Our target was a pyridoxal-phosphate dependent enzyme from Actinomycetes, possibly just one domain of it. The site was a patch of helix, loop and strand where charged and hydrophobic side chains mingled, and the binder was a nanobody. Every structure and binding effect here was computed, and nothing was measured.

The target sequence: MPLPNPPDVPTTVHSHITDAIRAPSLIRLSDNVVLLRFETLKIYAALGAVRALLADGTIRPGDTLVDSSSGIYALALAMVCHRYDLRCHIIASTTVTPTIRAQLEILGATVDQMPAEHDLRLDQNRRVERVRQLLRANPGMHWMRQYHDPVH

The starting nanobody, numbered sequentially along its chain: QVQLQESGGGLVQAGGSLRLSCAASGSIYKIIAMGWYRQAPGKEREFVAGITIDGYTLYADSVKGRFTISRDNAKNTVYLQMNSLKPEDTAVYYCAVKAVLPGVSPYDPNNPNRYWGQGTQVTVSS

Structure prediction before any mutation:
């Protein structure tokens, strides 16, 4: 629980050490509402990584970020790219559901989903190879490897 | 279209302080990030400090604890407070702004999306 400022009712939700982790927005439903409620650390990892790359000049608006994760980080990355006017290209695991794929596409991400595959190690290896192929063809793209920590 | 006005450089004794400013003007839709870079003679330009529109800051290891970056969004201005200056901090300091302009796609390959100032000299004497 991040140590929060006292809870502010109208504009920010922050709280004690653990509350800030679970405090993204709740959204009304219906009328074209996308409910993006985050209780995962993946959004903070993606946000931290992208902010660092923007701050140190490695990336700029309009650049393409590439990810090959299992879906949760990919969704987080797509939201962060939307925030900062970046392109998001996802090499999606065969296990990504139609719902997650649709969410990525609504956020404007390009989704390349791997063909059906029961062996998840083979799927992961194929995704990494697909990313390398993409980067060889597009050397200006930036590979967002799955992060355990924020990029400094 | 985007003009960067840098100020605050000069000559200072080791251990002293300087404050650099950089004001961005012109037709700007959104500033994504602002930052400072430096280039000493015979060296490559290197990152010093950066700040995103939402306040995230990053520092090169060589300046952490001595330099502080800040911004005034209302004035589109970034500042670099440089304390405990050392002779190795001597360089031309460049402001950089990452911005999206009105009516220009950030995805247009002809749009630079990053704009540089002309630089201001900082000289730290021993």

At the start, the nanobody's CDR2 loop lay against the target helix running from Arg51 to Asp56, as did framework residues Tyr37 and Phe47. CDR1 reached the target's Leu54, Pro61, Tyr84 and Asp85, while CDR3 covered the loop around Pro61 and extended to Arg87. Each candidate carried a few swaps and was compared with the working design, the best one so far.

## Candidate 1

T52I, I53R and P106S together ranked far worse than the start. In CDR2, Thr52 had rested against the target's Arg51 and Ile53 had grazed Tyr84, while Pro106 in CDR3 had met the target's Pro61. The candidate could not be placed reliably, so there were no new contacts to explain the loss.

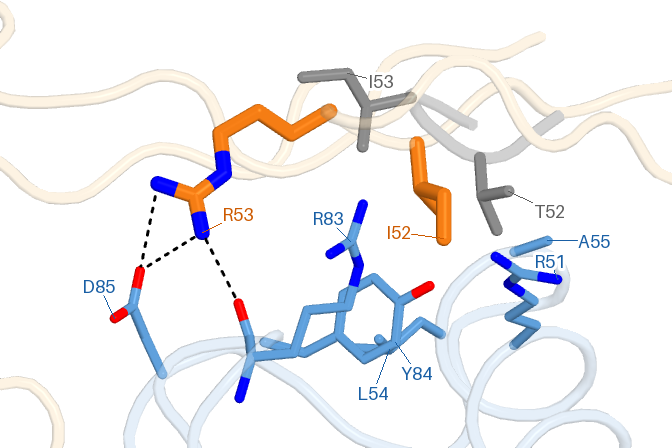
T52I and I53R near target Arg51 and Tyr84, with old side chains gray, new ones orange and target residues blue. The close-ups each come from a single predicted structure, whose polar contacts are dashed; some don't hold up in repeat predictions, and the text doesn't count them.

## Candidate 2

K30R with R114A gave a predicted gain. In CDR1, Arg30 kept the lysine's salt bridge to the target's Asp85 and added a hydrogen bond to the backbone of Arg83, despite approaching its positive charge. In CDR3, Arg114 had hydrogen-bonded to the target's Gly57 backbone but sat near Arg60, another positive residue. Alanine gave up that bond and packed against Arg60.

Elsewhere, the binder's Ala33 and Thr52 picked up contacts with Leu54 and Ala55 respectively, and its Lys98 let go of Leu54 and Gly57. The new hydrogen bond, relief of repulsion or both may have helped. Both swaps entered the working design.

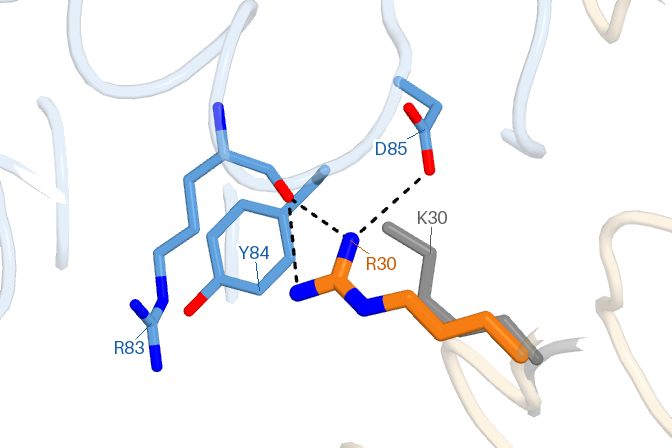
K30R beside target Arg83, Tyr84 and Asp85.

## Candidate 3

Next came T52D, G55D and P106T, a large predicted loss. Thr52 had touched the target's Arg51 and Ala55, and Pro106 its Pro61 and Asp85, while Gly55 in CDR2 had no lasting partner. No dependable complex emerged. Two more acids around the binder's Asp54 may have crowded too much charge into one loop.

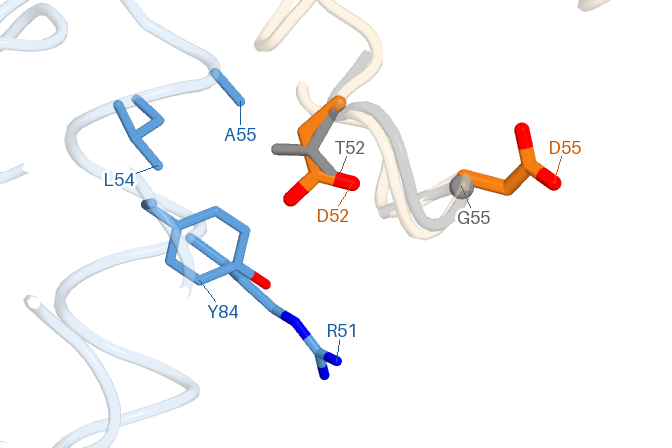
T52D and G55D overlaid on the working design's pose, near target Arg51 and Ala55.

## Candidate 4

D54I, V100K and A114D were predicted to be severely damaging. Asp54 in CDR2 had formed salt bridges with the target's Arg51 and Arg83 and a hydrogen bond with Tyr84, none of which an isoleucine side chain could supply. In CDR3, Val100 had leaned on the target's Pro61 and Asp85, and Ala114 on Arg60. Both new charges looked complementary on paper, yet the candidate found no convincing placement.

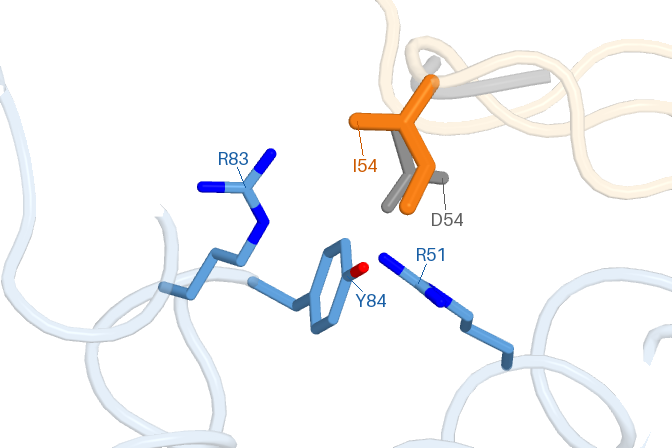
D54I overlaid on the working design's pose, among target Arg51, Arg83 and Tyr84.

## Candidate 5

With I32P, Y56R and Y107F, the nanobody was expected to be a much weaker binder. Ile32 in CDR1 had nestled against the target's Leu54, Pro61 and Tyr84. Tyr56 in CDR2 had covered its Arg51, Ala52 and Ala55, and Tyr107 in CDR3 its Gly62 and Asp85 through Arg87. The new geometry was uncertain, but proline might have distorted CDR1, or arginine might have been repelled by Arg51.

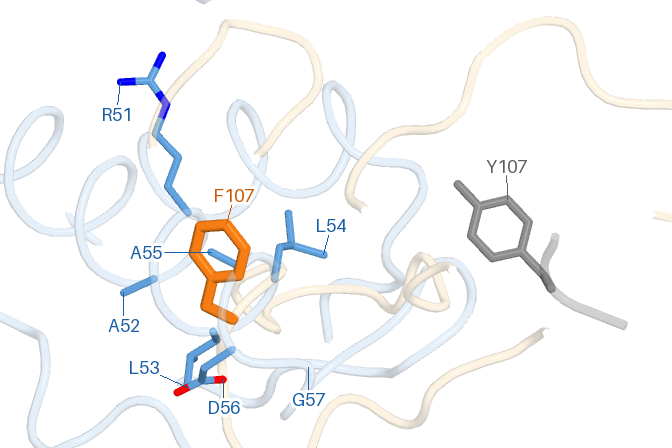
Y107F overlaid on the working design's pose, with target Arg51 through Gly57 drawn.

## Candidate 6

Two CDR3 swaps, K98V and P106L, ranked far worse. Lys98 had lain along the target's Arg60 and Pro61, and Pro106 had touched Pro61 too. Without a trustworthy model of the complex, we could only suspect that the branched replacements changed the loop's shape.

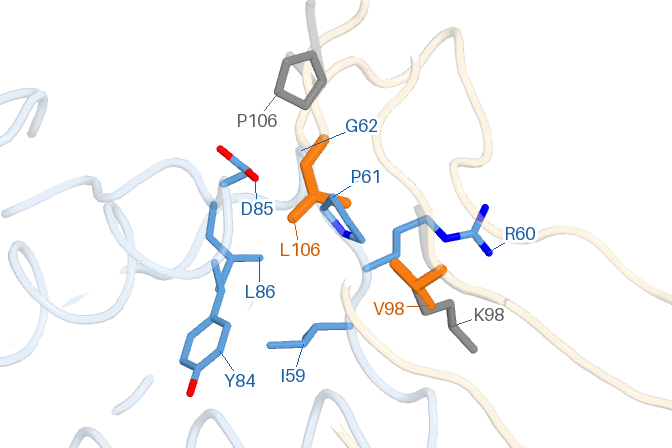
K98V and P106L overlaid on the working design's pose, near target Arg60, Pro61 and Asp85.

## Candidate 7

A large predicted loss followed T52D, I53L and P106S. These altered the same positions as the first candidate, facing the target's Arg51, Tyr84 and Pro61 respectively. Even with a hydrophobic residue kept at binder position 53, no reliable arrangement appeared, which cast suspicion on the other two swaps without separating them.

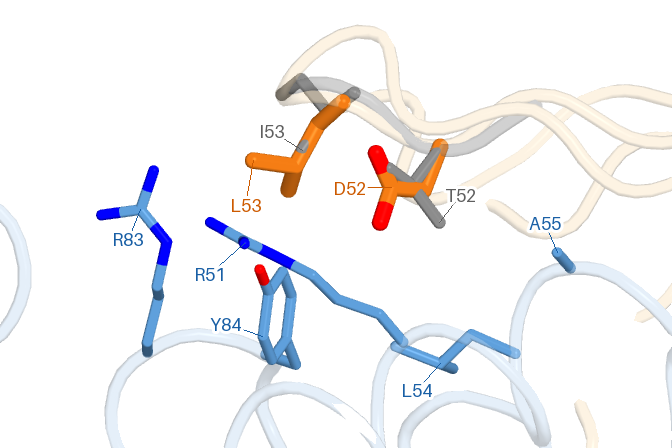
T52D and I53L overlaid on the working design's pose, near target Arg51 and Tyr84.

## Candidate 8

The pair T52W and K98E was predicted to be strongly deleterious. Its contacts could not be established. Tryptophan may have been too bulky for the threonine's place against the target's Arg51 and Ala55, and an acid at position 98, which had touched the target's Arg60, did not rescue the pair.

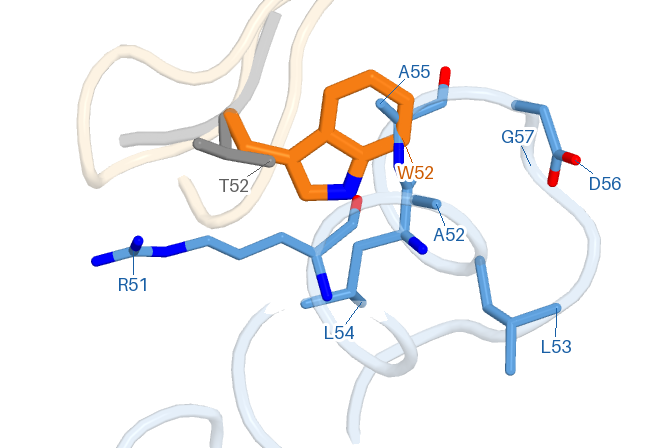
T52W overlaid on the working design's pose, along target Arg51 through Gly57.

## Candidate 9

Combining K98F with P106T was expected to make a far weaker binder. Both original residues had touched the target's Pro61, and where their replacements would sit was unclear. Because proline restricts the backbone, losing it may have loosened CDR3, though the bulky phenylalanine could equally have been responsible.

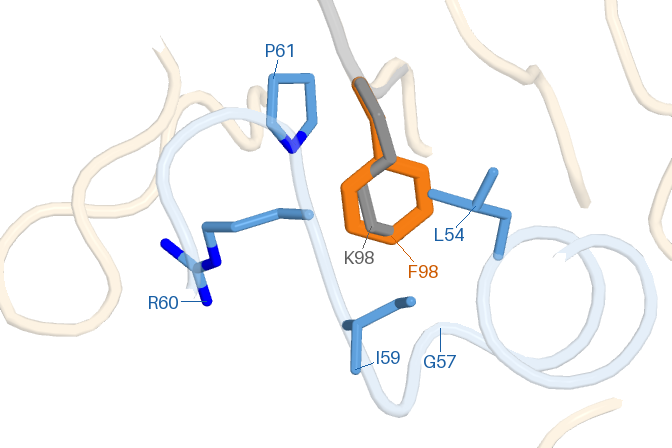
K98F overlaid on the working design's pose, near target Arg60 and Pro61.

## Candidate 10

G50R and D54N, both in CDR2, ranked much worse. Gly50 had just brushed the target's Ala55, perhaps leaving little room for arginine. Asparagine preserved the size of Asp54 but removed the charge that had paired with the target's Arg51 and Arg83. No credible complex was available to distinguish these explanations.

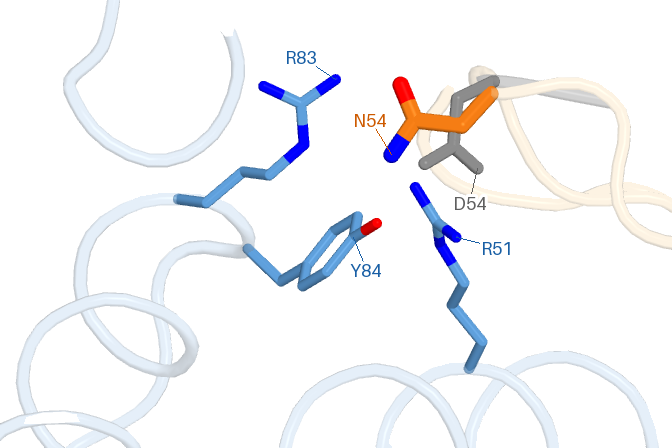
D54N overlaid on the working design's pose, among target Arg51, Arg83 and Tyr84.

## Candidate 11

For G50H, I51L and Y56T, the predicted loss was large. The binder's Gly50 and Ile51 had only skimmed the target's Ala55, whereas Tyr56 had spread across that helix. The new contacts were unresolved, but threonine probably could not cover the same surface, and histidine may have added crowding.

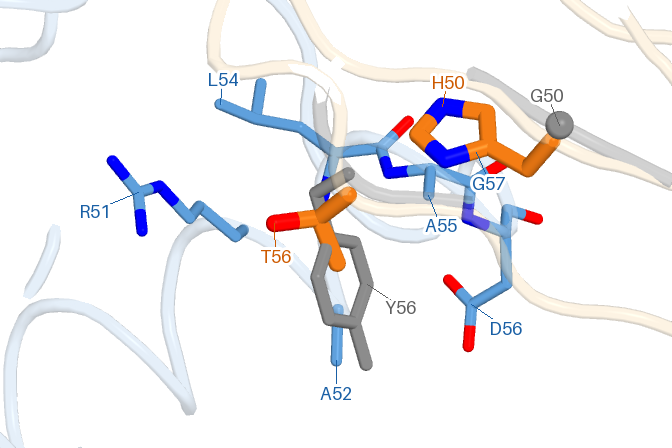
Y56T and G50H overlaid on the working design's pose, near target Arg51, Ala52 and Ala55.

## Candidate 12

A33F, D54I and Y56D were predicted to be highly damaging. They put a large ring where Ala33 of CDR1 had met the target's Leu54, and removed both the acid and the aromatic ring that had engaged its Arg51. The nanobody had no well-defined position, so an acid two residues along apparently could not compensate in this combination.

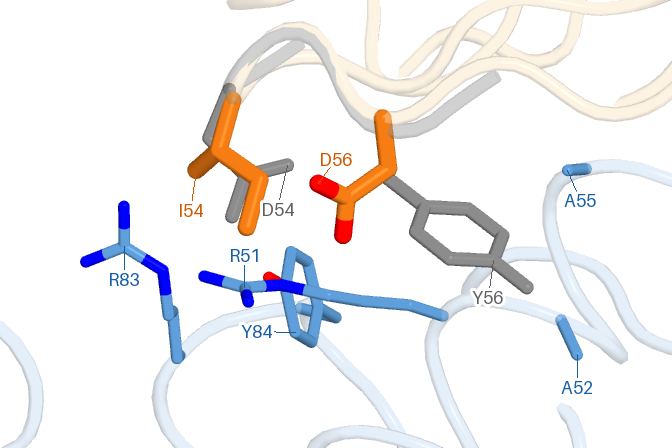
D54I and Y56D overlaid on the working design's pose, near target Arg51, Ala55 and Arg83.

## Candidate 13

With L58K, K98N and P102R, the nanobody was expected to be a stronger binder. Leu58 in CDR2 had rested on the target's Ala55 and Asp56. Lysine kept the packing against Asp56 and added a salt bridge to it, a plausible source of the gain, though never tested alone.

In CDR3, Asn98 still touched the target's Arg60 but no longer Pro61, and position 102 made no steady contact before or after. The target's Leu54 now met Thr52 instead of Ala33, and the binder's Tyr107 lost a backbone hydrogen bond to Arg87. All three swaps joined the working design.

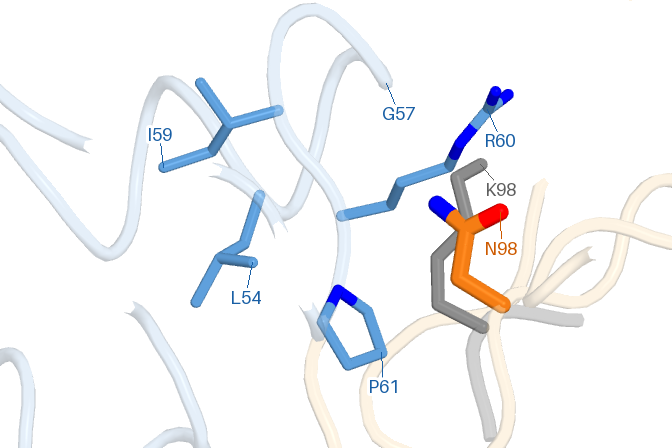
K98N near target Arg60 and Pro61.

## Candidate 14

G50A, P106R and N113R ranked far worse than this updated design. Gly50 had sat at the edge of the target's Ala55 and Pro106 against Asp85, while Asn113 in CDR3 had hydrogen-bonded to the Pro61 backbone. No firm placement emerged. Two more arginines may have disturbed CDR3 or been repelled by the target's own arginines.

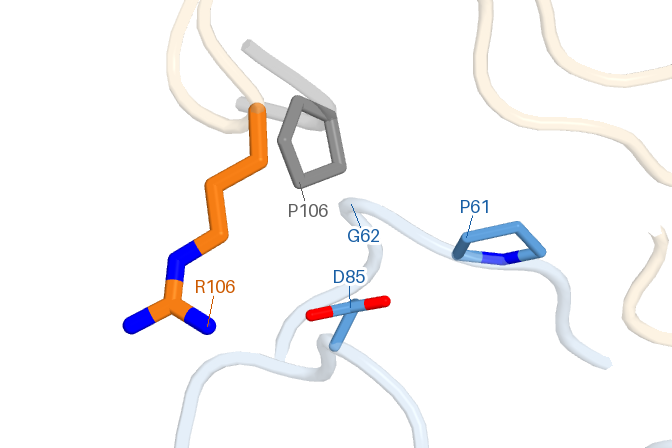
P106R overlaid on the working design's pose, near target Pro61, Gly62 and Asp85.

## Candidate 15

T52D, P106S and A114K brought a large predicted loss. Asp52 formed a salt bridge with the target's Arg51 but surrendered threonine's packing against Arg51, Leu54 and Ala55. Ser106 touched the target's Pro61 instead of Asp85, and Lys114 only grazed Gly57 and Arg60, where alanine had packed against the latter.

Contacts gained by the binder's Ile53, Asn98 and Tyr107 did not make up the difference. Lost packing and renewed positive charge near Arg60 may have mattered, but the contacts explained the loss only partly.

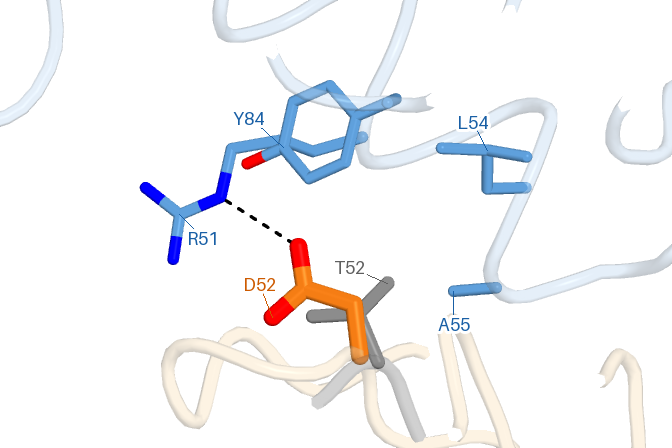
T52D beside target Arg51, Leu54, Ala55 and Tyr84.

## What the predictions favored

The best design was candidate 13, carrying K30R, L58K, K98N, P102R and R114A. It ranked far better than the start, with moderate confidence in its predicted interface.

Its sequence: QVQLQESGGGLVQAGGSLRLSCAASGSIYRIIAMGWYRQAPGKEREFVAGITIDGYTKYADSVKGRFTISRDNAKNTVYLQMNSLKPEDTAVYYCAVNAVLRGVSPYDPNNPNAYWGQGTQVTVSS

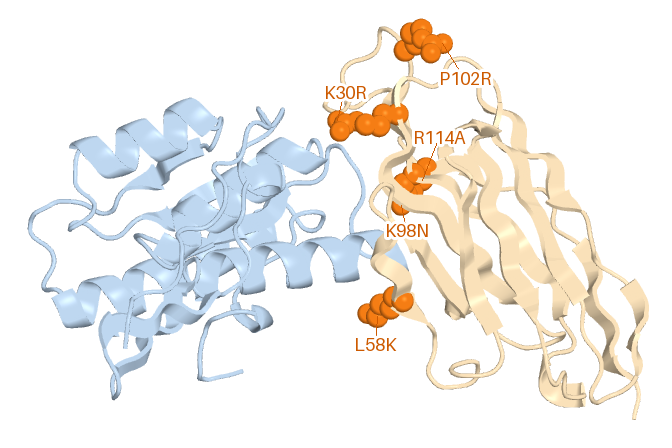
The whole final complex, with the target pale blue, the binder pale orange and side chains changed from the start as orange spheres.

So what did this target want? The predictions favored matched charges: an acid at binder position 54 for the target's Arg51 and Arg83, arginine at 30 for Asp85, and lysine at 58 for Asp56. They also favored close packing, with the binder's hydrophobic Ile32, compact Thr52 and aromatic Tyr56 and Phe47 against the helix, supported by a hydrogen bond from Tyr37. In CDR3, Val100, Pro106, Tyr107 and Asn113 held the target's loops, while neutral Asn98 and small Ala114 met its Arg60.

The predictions disfavored every candidate that enlarged the binder's Gly50 or replaced Thr52, Asp54, Tyr56 or Pro106. Since swaps always came in groups, those were patterns rather than isolated effects. They argued for preserving those residues, avoiding positive charge at position 114, and adding salt bridges where the surrounding packing could largely survive.